# Nanobody swaps against a bacterial nucleoid-associated protein

Our target was the bacterial nucleoid-associated protein BHW58_05980, or possibly one domain of it.

Target sequence: MMNMQGLMKQAQMMQKKMEEAQKKLAESEVTGSSGGGMVKVTLNGKFEAKKVEIDKSLVNPEETDILEDLLLAAFNDAQGKVDAMMSDGMKDITGGLNLGGLKLPF

The starting site was a largely hydrophobic helical surface, including the target's M14, M18, L25, M86, M90 and I93, with its loop residue F47 nearby. Our nanobody met it mainly through CDR3.

Starting nanobody: QVQLQESGGGLVQPGGSLTLSCAASGYTLSNNLVGWFRQAPGKENEGVAAINTGSGDTTYADSVKGRFTISRDNAKDTVYLRMNSLKPEDTAIYYCASLGYDRLLGAFTLYWGQGTQVTVSS

Backbone model:
């Protein structure tokens, strides 16, 4: 059984790793796209939208459904990339794929 | 409130098998890193197996490779650990833990359950 000082140290290390991963995630951005790049959506790791870029050829009042479909696709593509960043963040917290050094903070 | 509940532990003879379950309530296990950890008497806890419930990627401690299999059922918010060819040194309290990003808190969160006892003895 680990003594109380060692248990507190493990808990503090885990909390620090989680905070560092959160900060890195919030500072990172991904861009999803659709229509061969005609629509681009940029999200950060907290799912905050940062930029939307629309090719002017899609700006047509009689074809709004096309733009809507491409926006949906671009947001979904960006969402998938944010999920990948979250997976990377979880790996950073756990020290990669090596379970040998990973411990619960108790 | 978030709860993880382990089940499926018990007493088994060497060479036997058990399947542990980790069920979540108040919490979604999809797109999380879910792991099994164990703590034997007088020892520090150690990671046993983990699965990324989004990608399906798995990893195992060297001591359990080929004997243990981790799997998921995202529709039931449940992760399983099938343990075959059990040995006395596998005796421990087994804990399920989940690491995921909570979008409302804007933070990574780590939860774990109360544990389930596995005893391998003749």
């Amino acid at each position: 059984m680990m003594n109380m000082q060692g248990l507190m140290k493990q808990a503090q290390m885990m909390q620090k790793k989680m905070e560092e991963a959160q900060k890195k995630l919030a500072e990172s951005e991904v861009t999803g796209s659709s229509g061969g790049g005609m629509v681009k959506v940029t999200l950060n790791g907290k799912f905050e939208a940062k930029k939307v870029e629309i090719d002017k050829s899609l700006v047509n009042p009689e074809e709004t459904d096309i733009l809507e479909d491409l926006l949906l696709a671009a947001f979904n593509d960006a969402q998938g990339k944010v999920d990948a960043m979250m997976s990377d963040g979880m790996k950073d917290i756990t020290g990669g794929l090596n379970l040998g050094g990973l411990k619960l903070p108790f | 409130q978030v709860q993880l509940q382990e089940s499926g532990g018990g007493l088994v003879q060497p060479g036997g098998s058990l399947t542990l379950s980790c069920a979540a309530s108040g919490y979604t296990l999809s797109n999380n890193l879910v792991g099994w950890f164990r703590q034997a008497p007088g020892k520090e806890n150690e990671g046993v197996a983990a699965i990324n419930t989004g990608s399906g990627d798995t990893t195992y401690a060297d001591s359990v490779k080929g004997r243990f299999t981790i799997s998921r059922d995202n529709a039931k918010d449940t992760v399983y650990l099938r343990m075959n060819s059990l040995k006395p040194e596998d005796t421990a309290i087994y804990y399920c833990a989940s690491l995921g990003y909570d979008r409302l808190l804007g933070a990574f969160t780590l939860y774990w359950g109360q544990g389930t006892q596995v005893t391998v003895s003749s």

Every structure and binding outcome here came from a prediction model, and none was measured. Numbering is sequential along each chain, without an antibody scheme. Swaps always refer to the nanobody, and each mutant was built on and compared with the running best.

## 1. T109->M

We began in CDR3, where T109 only grazed the target's M18. With T109->M, computed binding stayed about level, and the starting design remained the running best. Methionine also only grazed M18, so its extra length apparently found little use.

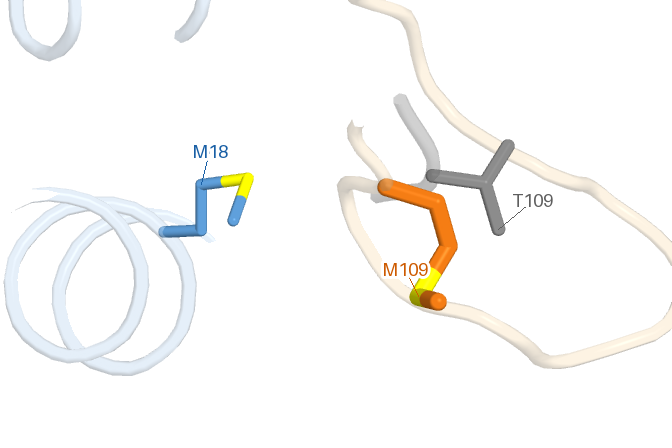
T109->M beside the target's M18, with the old side chain gray, the new one orange and target residues blue, as in all close-ups. In every panel, a dashed line is a polar contact in that particular model; the description keeps to bonds found in a majority of the models.

## 2. L33->I and Y101->W

L33, in CDR1, rested on the target's M90, while Y101, in CDR3, lay against its L25 and M86. Combining L33->I with Y101->W ranked lower. The model found no reliable pose, leaving no contacts to explain why.

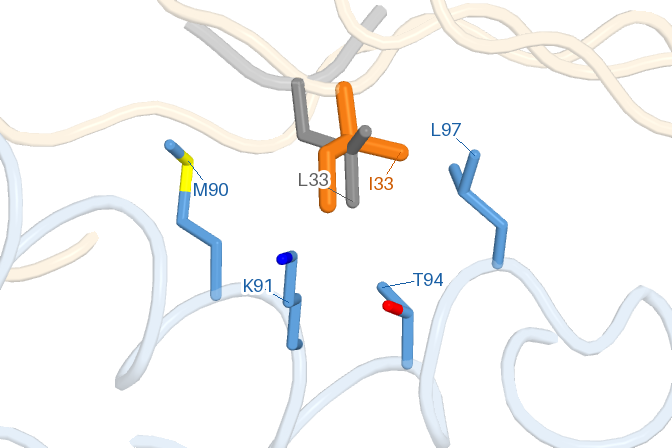
L33->I near the target's M90, K91, T94 and L97.

## 3. Y101->W

Next came Y101->W alone, replacing the ring that touched the target's L25 and M86. This mutant underperformed in silico. Tryptophan kept M86 but traded L25 for the target's F47, suggesting that the larger ring sat differently in this background.

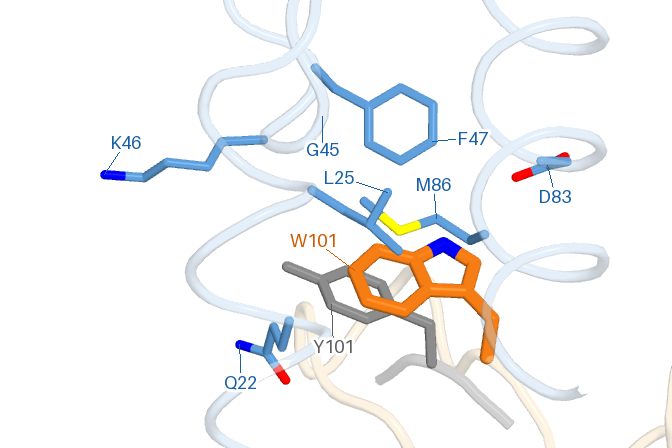
Y101->W among the target's L25, F47 and M86.

## 4. G54->R and Y101->W

Here Y101->W, at the target's L25 and M86, was paired with G54->R in CDR2, where glycine had no consistent contact. Computed binding went up, and this became the running best.

R54 lay against the target's A84, and W101 now spanned its Q22, L25, K46 and M86. The nanobody's N31 also gained a hydrogen bond to the target's D83 backbone. Only arginine distinguished this mutant from the previous one, so it plausibly supplied a foothold that let tryptophan settle.

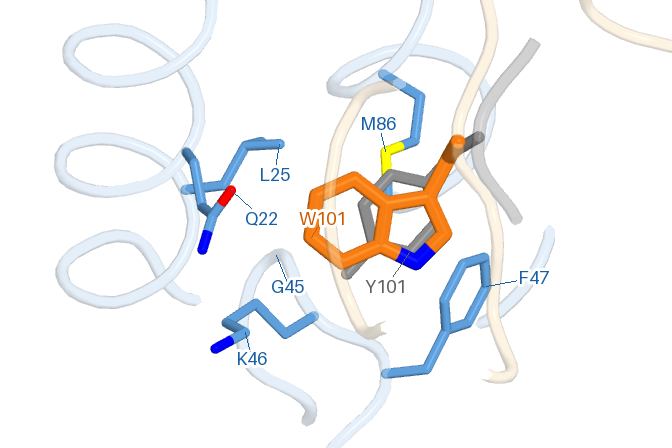
Y101->W among the target's Q22, L25, K46 and M86.

## 5. L110->F

In the running best, CDR3's L110 only brushed the target's M14 and M18. L110->F was predicted to be advantageous and was carried forward. Phenylalanine pressed against both methionines and reached L102, K103 and L104 in the target's C-terminal tail. Its broad, nonpolar ring probably bridged helix and tail where leucine fell short.

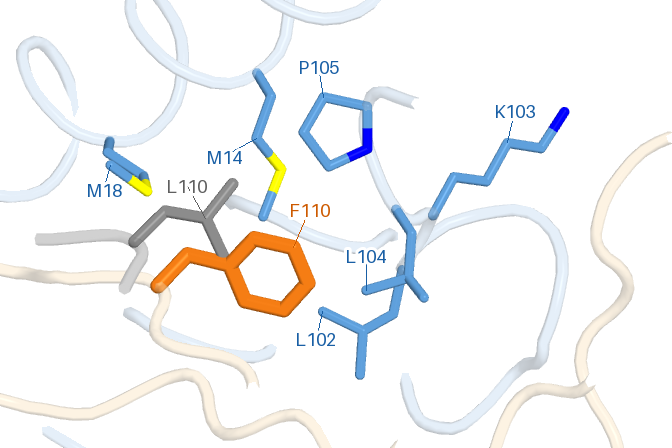
L110->F with the target's M14, M18, L102, K103 and L104.

## 6. A50->I and F108->L

CDR2's A50 skimmed the target's L97 and L99. CDR3's F108 nestled among its M18, A21, Q22, L25, G89, M90 and I93, with a backbone hydrogen bond to Q22. Together, A50->I and F108->L ranked far lower.

I50 leaned on both target leucines, but L108 retained only I93 and the hydrogen bond. An underfilled pocket was the likely cost, though neither swap was tried alone.

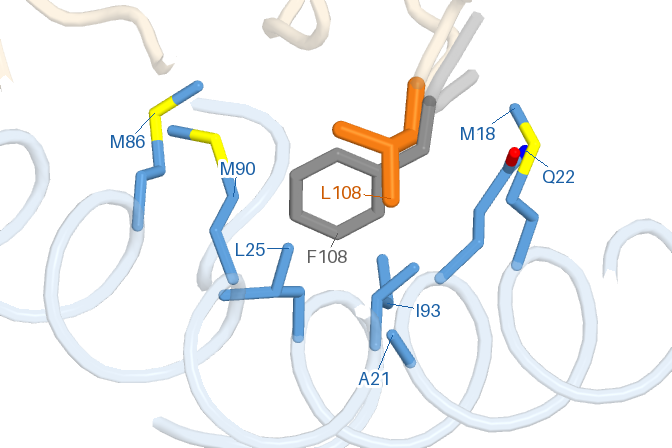
F108->L among the target's M18, L25, M90 and I93.

## 7. D57->S and T59->L

In CDR2, D57 lightly touched the target's L97, and T59 sat against its L97 and L99. With D57->S and T59->L, computed binding went down sharply.

S57 had no lasting contact, while L59 kept threonine's partners. The nanobody's L33 and F110 lost the target's L102, although its E44 gained a salt bridge to the target's K103. The tail may have rearranged unfavorably, but these contacts gave no clear explanation.

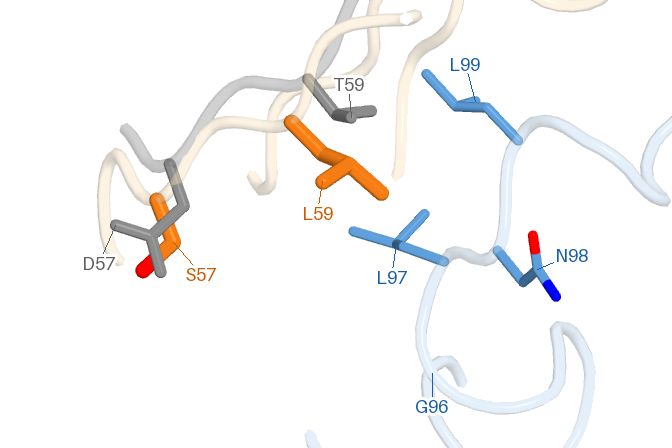
T59->L and D57->S near the target's L97 and L99.

## 8. T59->Y and F108->Y

T59->Y changed the residue on the target's L97 and L99, and F108->Y added a hydroxyl to the ring between its M18, L25 and I93. The pair was expected to hurt badly.

Y59 kept only L97. Y108 hydrogen-bonded to the target's M86 backbone but lost M18 and Q22. Satisfying the hydroxyl may have displaced the ring, though Y59 could share the blame.

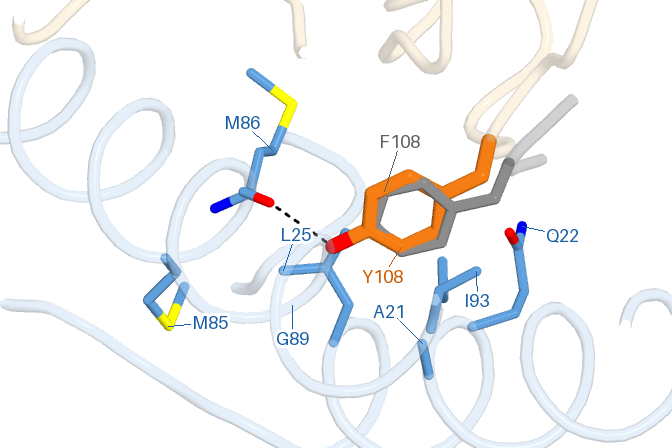
F108->Y among the target's A21, L25, M86 and I93.

## 9. L33->I and A107->Q

By now L33 contacted the target's T94, L97 and L102, while CDR3's A107 just reached its Q22. L33->I with A107->Q outperformed the running best in silico and replaced it.

I33 rested on the target's M90 and T94, and Q107 remained marginal at Q22. Isoleucine's branched shape may have suited the helix here, but it had also appeared in a lower-ranked pair, and neither swap was isolated.

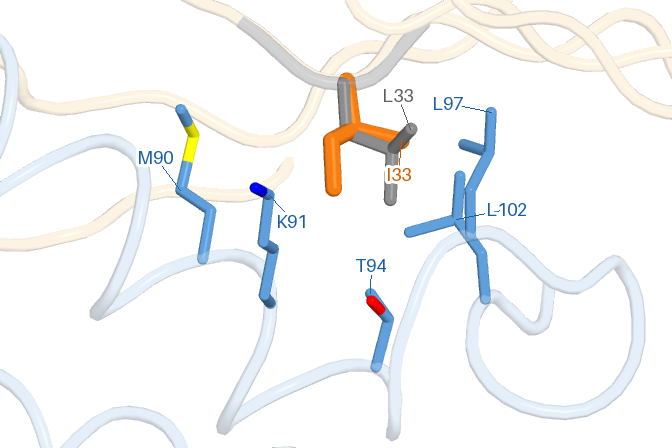
L33->I near the target's M90, T94, L97 and L102.

## 10. L99->E and Q107->E

The nanobody's L99, in CDR3, lay on the target's M18, M90 and I93, and Q107 brushed its Q22. L99->E with Q107->E was predicted to be severely damaging. No dependable pose emerged. Burying a charge against that greasy patch would be costly, which made E99 the likelier cause.

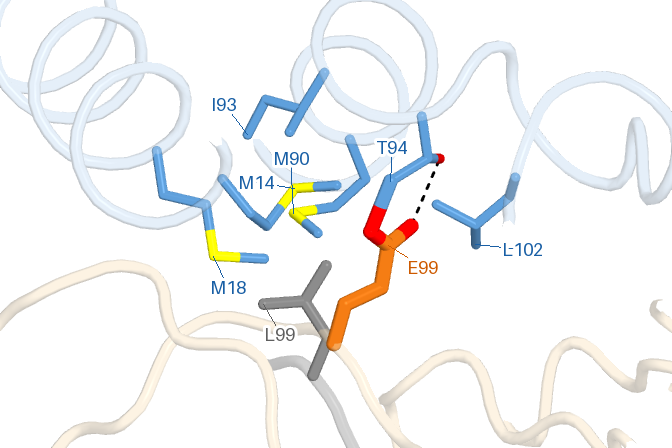
L99->E near the target's M18, M90 and I93.

## 11. G106->F

G106->F put a ring where CDR3's glycine had scarcely met the target's K46. It ranked much lower.

F106 reached the target's A26, G45, K46 and M86, but the nanobody's N31 and E44 lost their hydrogen bonds to the target's D83 and M2 backbones. The bulk probably gained local contact at the expense of the wider fit.

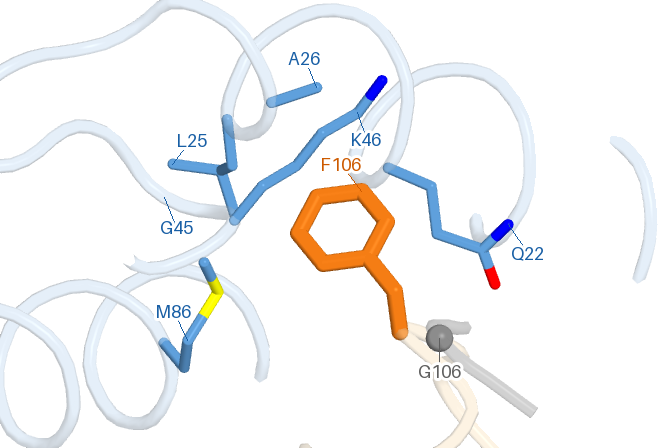
G106->F beside the target's A26, G45, K46 and M86.

## 12. T59->R and R103->K

T59 touched the target's L97 and L99, and CDR3's R103 lay against its F47. After T59->R and R103->K, computed binding fell.

The pose shifted, with R59 meeting the target's K103, L104 and P105 and the new lysine finding no stable partner. Lysine lacks arginine's flat end for lying on a ring, and a charge may have suited the leucines poorly; either could have contributed.

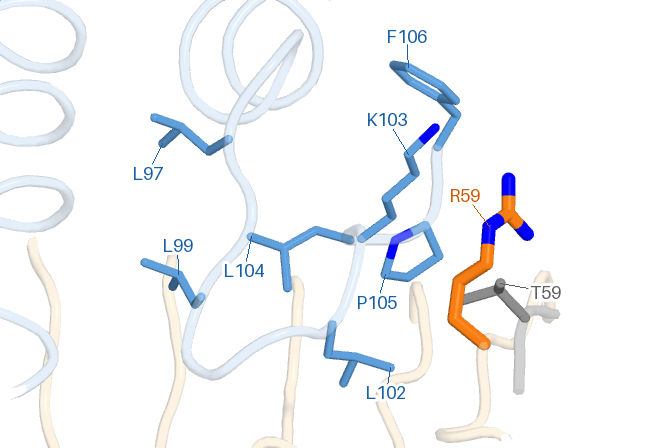
T59->R with the target's L97, L99, K103, L104 and P105.

## 13. G106->N

We returned to the glycine grazing the target's K46, this time with G106->N. The swap was predicted to be tolerated, leaving the running best unchanged. Asparagine made the same faint contact, so this position seemed to have room for a modest polar group.

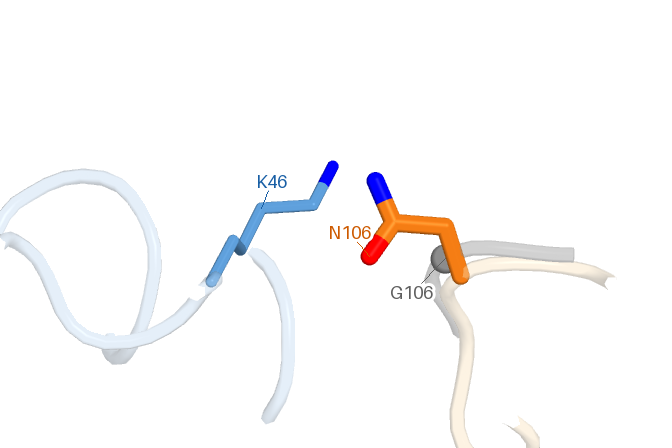
G106->N beside the target's K46.

## 14. R54->G and F110->L

R54->G and F110->L restored two starting residues. R54 had been resting on the target's D83 and A84, and F110 had linked its M14 and M18 to the tail. The mutant greatly underperformed in silico.

Glycine made no consistent contact, and leucine held only the target's L102. This agreed with the earlier gains, without showing which loss cost more.

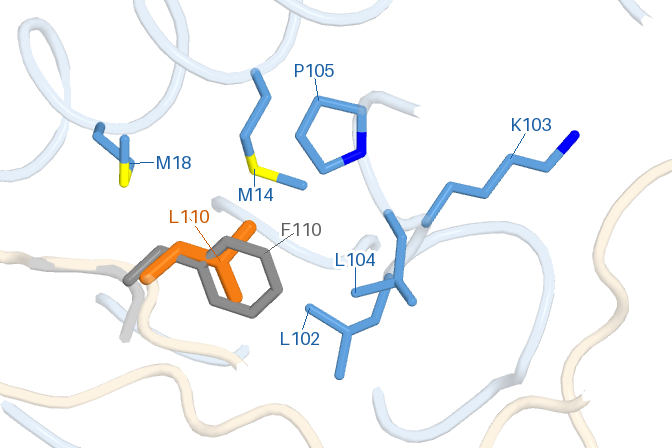
F110->L with the target's M14, M18, L102 and L104.

## 15. N32->S and G35->A

In CDR1, N32 skimmed the target's M90 and G35 its L102. N32->S with G35->A ranked about the same and was not retained. Both contacts stayed faint, as might be expected for small changes at peripheral positions.

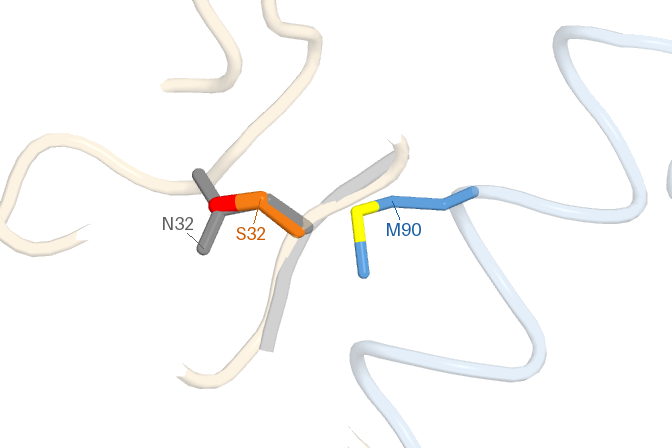
N32->S beside the target's M90.

## 16. I33->T and R54->Y

I33 sat on the target's M90 and T94, and R54 on its D83 and A84. Making I33->T and R54->Y together was expected to hurt.

T33 only brushed the target's M90, L97 and L102, while Y54 kept arginine's partners and added the target's S87. Threonine may have been too small and polar, or the loss of positive charge near D83 may have mattered.

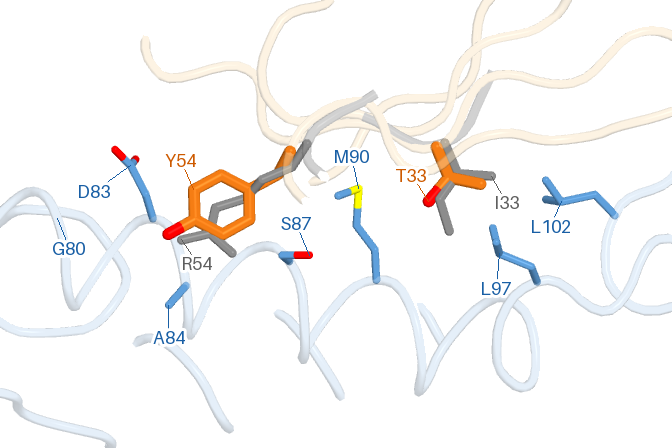
R54->Y and I33->T near the target's D83, A84, S87 and M90.

## 17. Q107->N and F110->Q

Q107->N shortened the residue grazing the target's Q22, and F110->Q replaced the ring joining its M14 and M18 to the tail. Computed binding dropped steeply.

The pose moved, though N107 still grazed Q22. Q110 kept both methionines and hydrogen-bonded to the target's Q15 and A11 backbone, but lost the tail. Those bonds apparently could not replace the hydrophobic bridge, although N107 may have contributed.

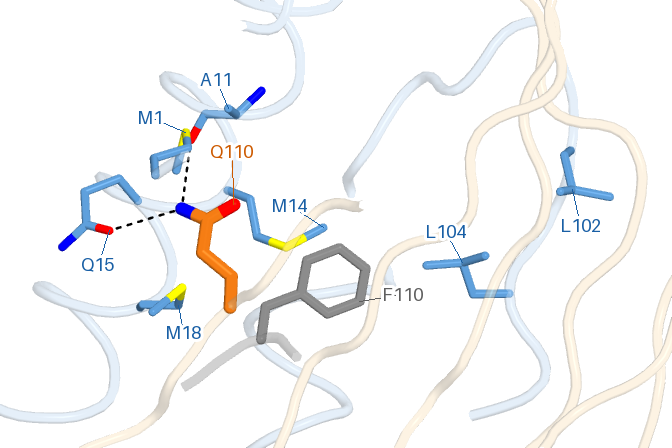
F110->Q near the target's A11, M14, Q15 and M18.

## 18. Q107->N and F110->W

Q107->N, at the target's Q22, was now paired with F110->W, between its methionines and tail. This mutant ranked far below the running best. The model could not place it with confidence. Tryptophan may have been too large, but N107, shared with the previous mutant, could not be ruled out.

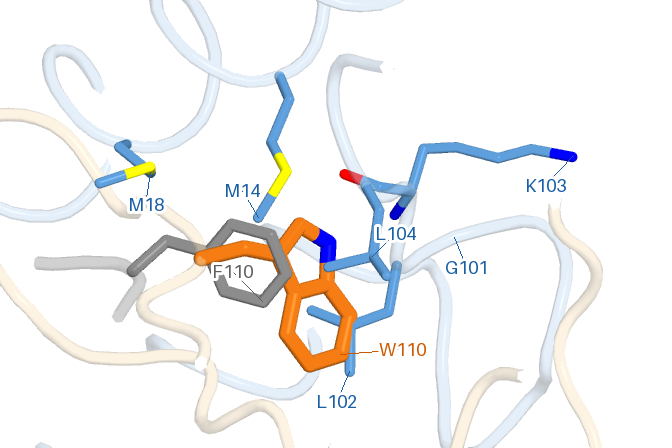
F110->W laid onto the earlier design's pose, near the target's M14, M18, L102 and L104.

## 19. N32->F and W101->Q

N32 lightly touched the target's M90, while W101 covered its Q22, L25, K46 and M86. N32->F with W101->Q was predicted to be highly damaging. No trustworthy pose was found. Glutamine may have left that surface uncovered, or phenylalanine may have crowded CDR1.

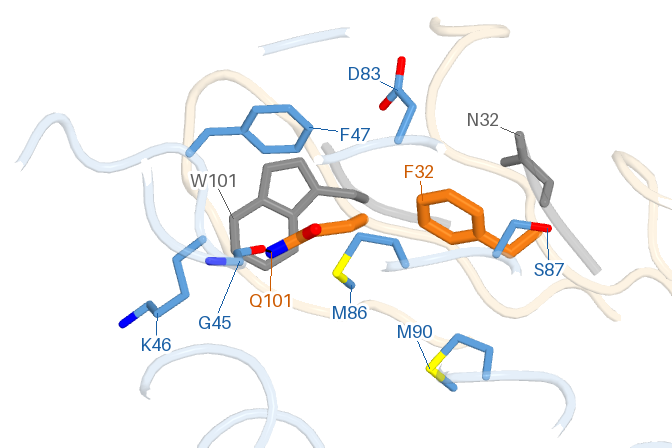
W101->Q and N32->F near the target's K46, F47, M86 and M90.

## The final design

The overall best was mutant 9, carrying L33->I, G54->R, Y101->W, A107->Q and L110->F. It ranked far higher than the start, with a moderately confident predicted interface.

Final nanobody: QVQLQESGGGLVQPGGSLTLSCAASGYTLSNNIVGWFRQAPGKENEGVAAINTRSGDTTYADSVKGRFTISRDNAKDTVYLRMNSLKPEDTAIYYCASLGWDRLLGQFTFYWGQGTQVTVSS

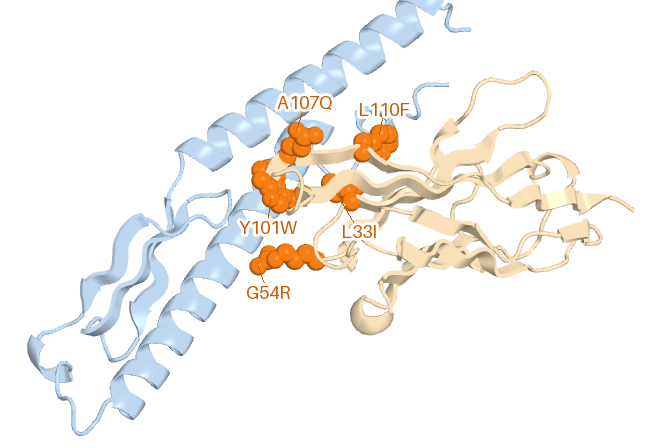
The final complex, with the target pale blue, the nanobody pale orange and side chains differing from the start as orange spheres.

So what did this target want? The predictions favored a hydrophobic CDR3 core: leucine at 99 on the target's M18, M90 and I93, phenylalanine at 108 between its helices, and phenylalanine at 110 joining its M14 and M18 to the tail. The nanobody's framework residues F37, Y95 and W112 also held that tail.

Around the core, they favored arginine at 54 by the target's D83 and A84, with tryptophan at 101 helping only in its company. The best design also had a branched hydrophobe at 33, threonine at 59 and arginine at 103 against the target's F47, though these were tested only in pairs. Positions 32, 35, 106 and 109 tolerated modest changes.

The predictions argued against a bulky ring at 106 and, with the same caution about paired swaps, against charge at 99, polar residues at 101 or 110, and resizing the rings at 108 or 110. New contacts often came with lower computed binding when the existing fit was disturbed.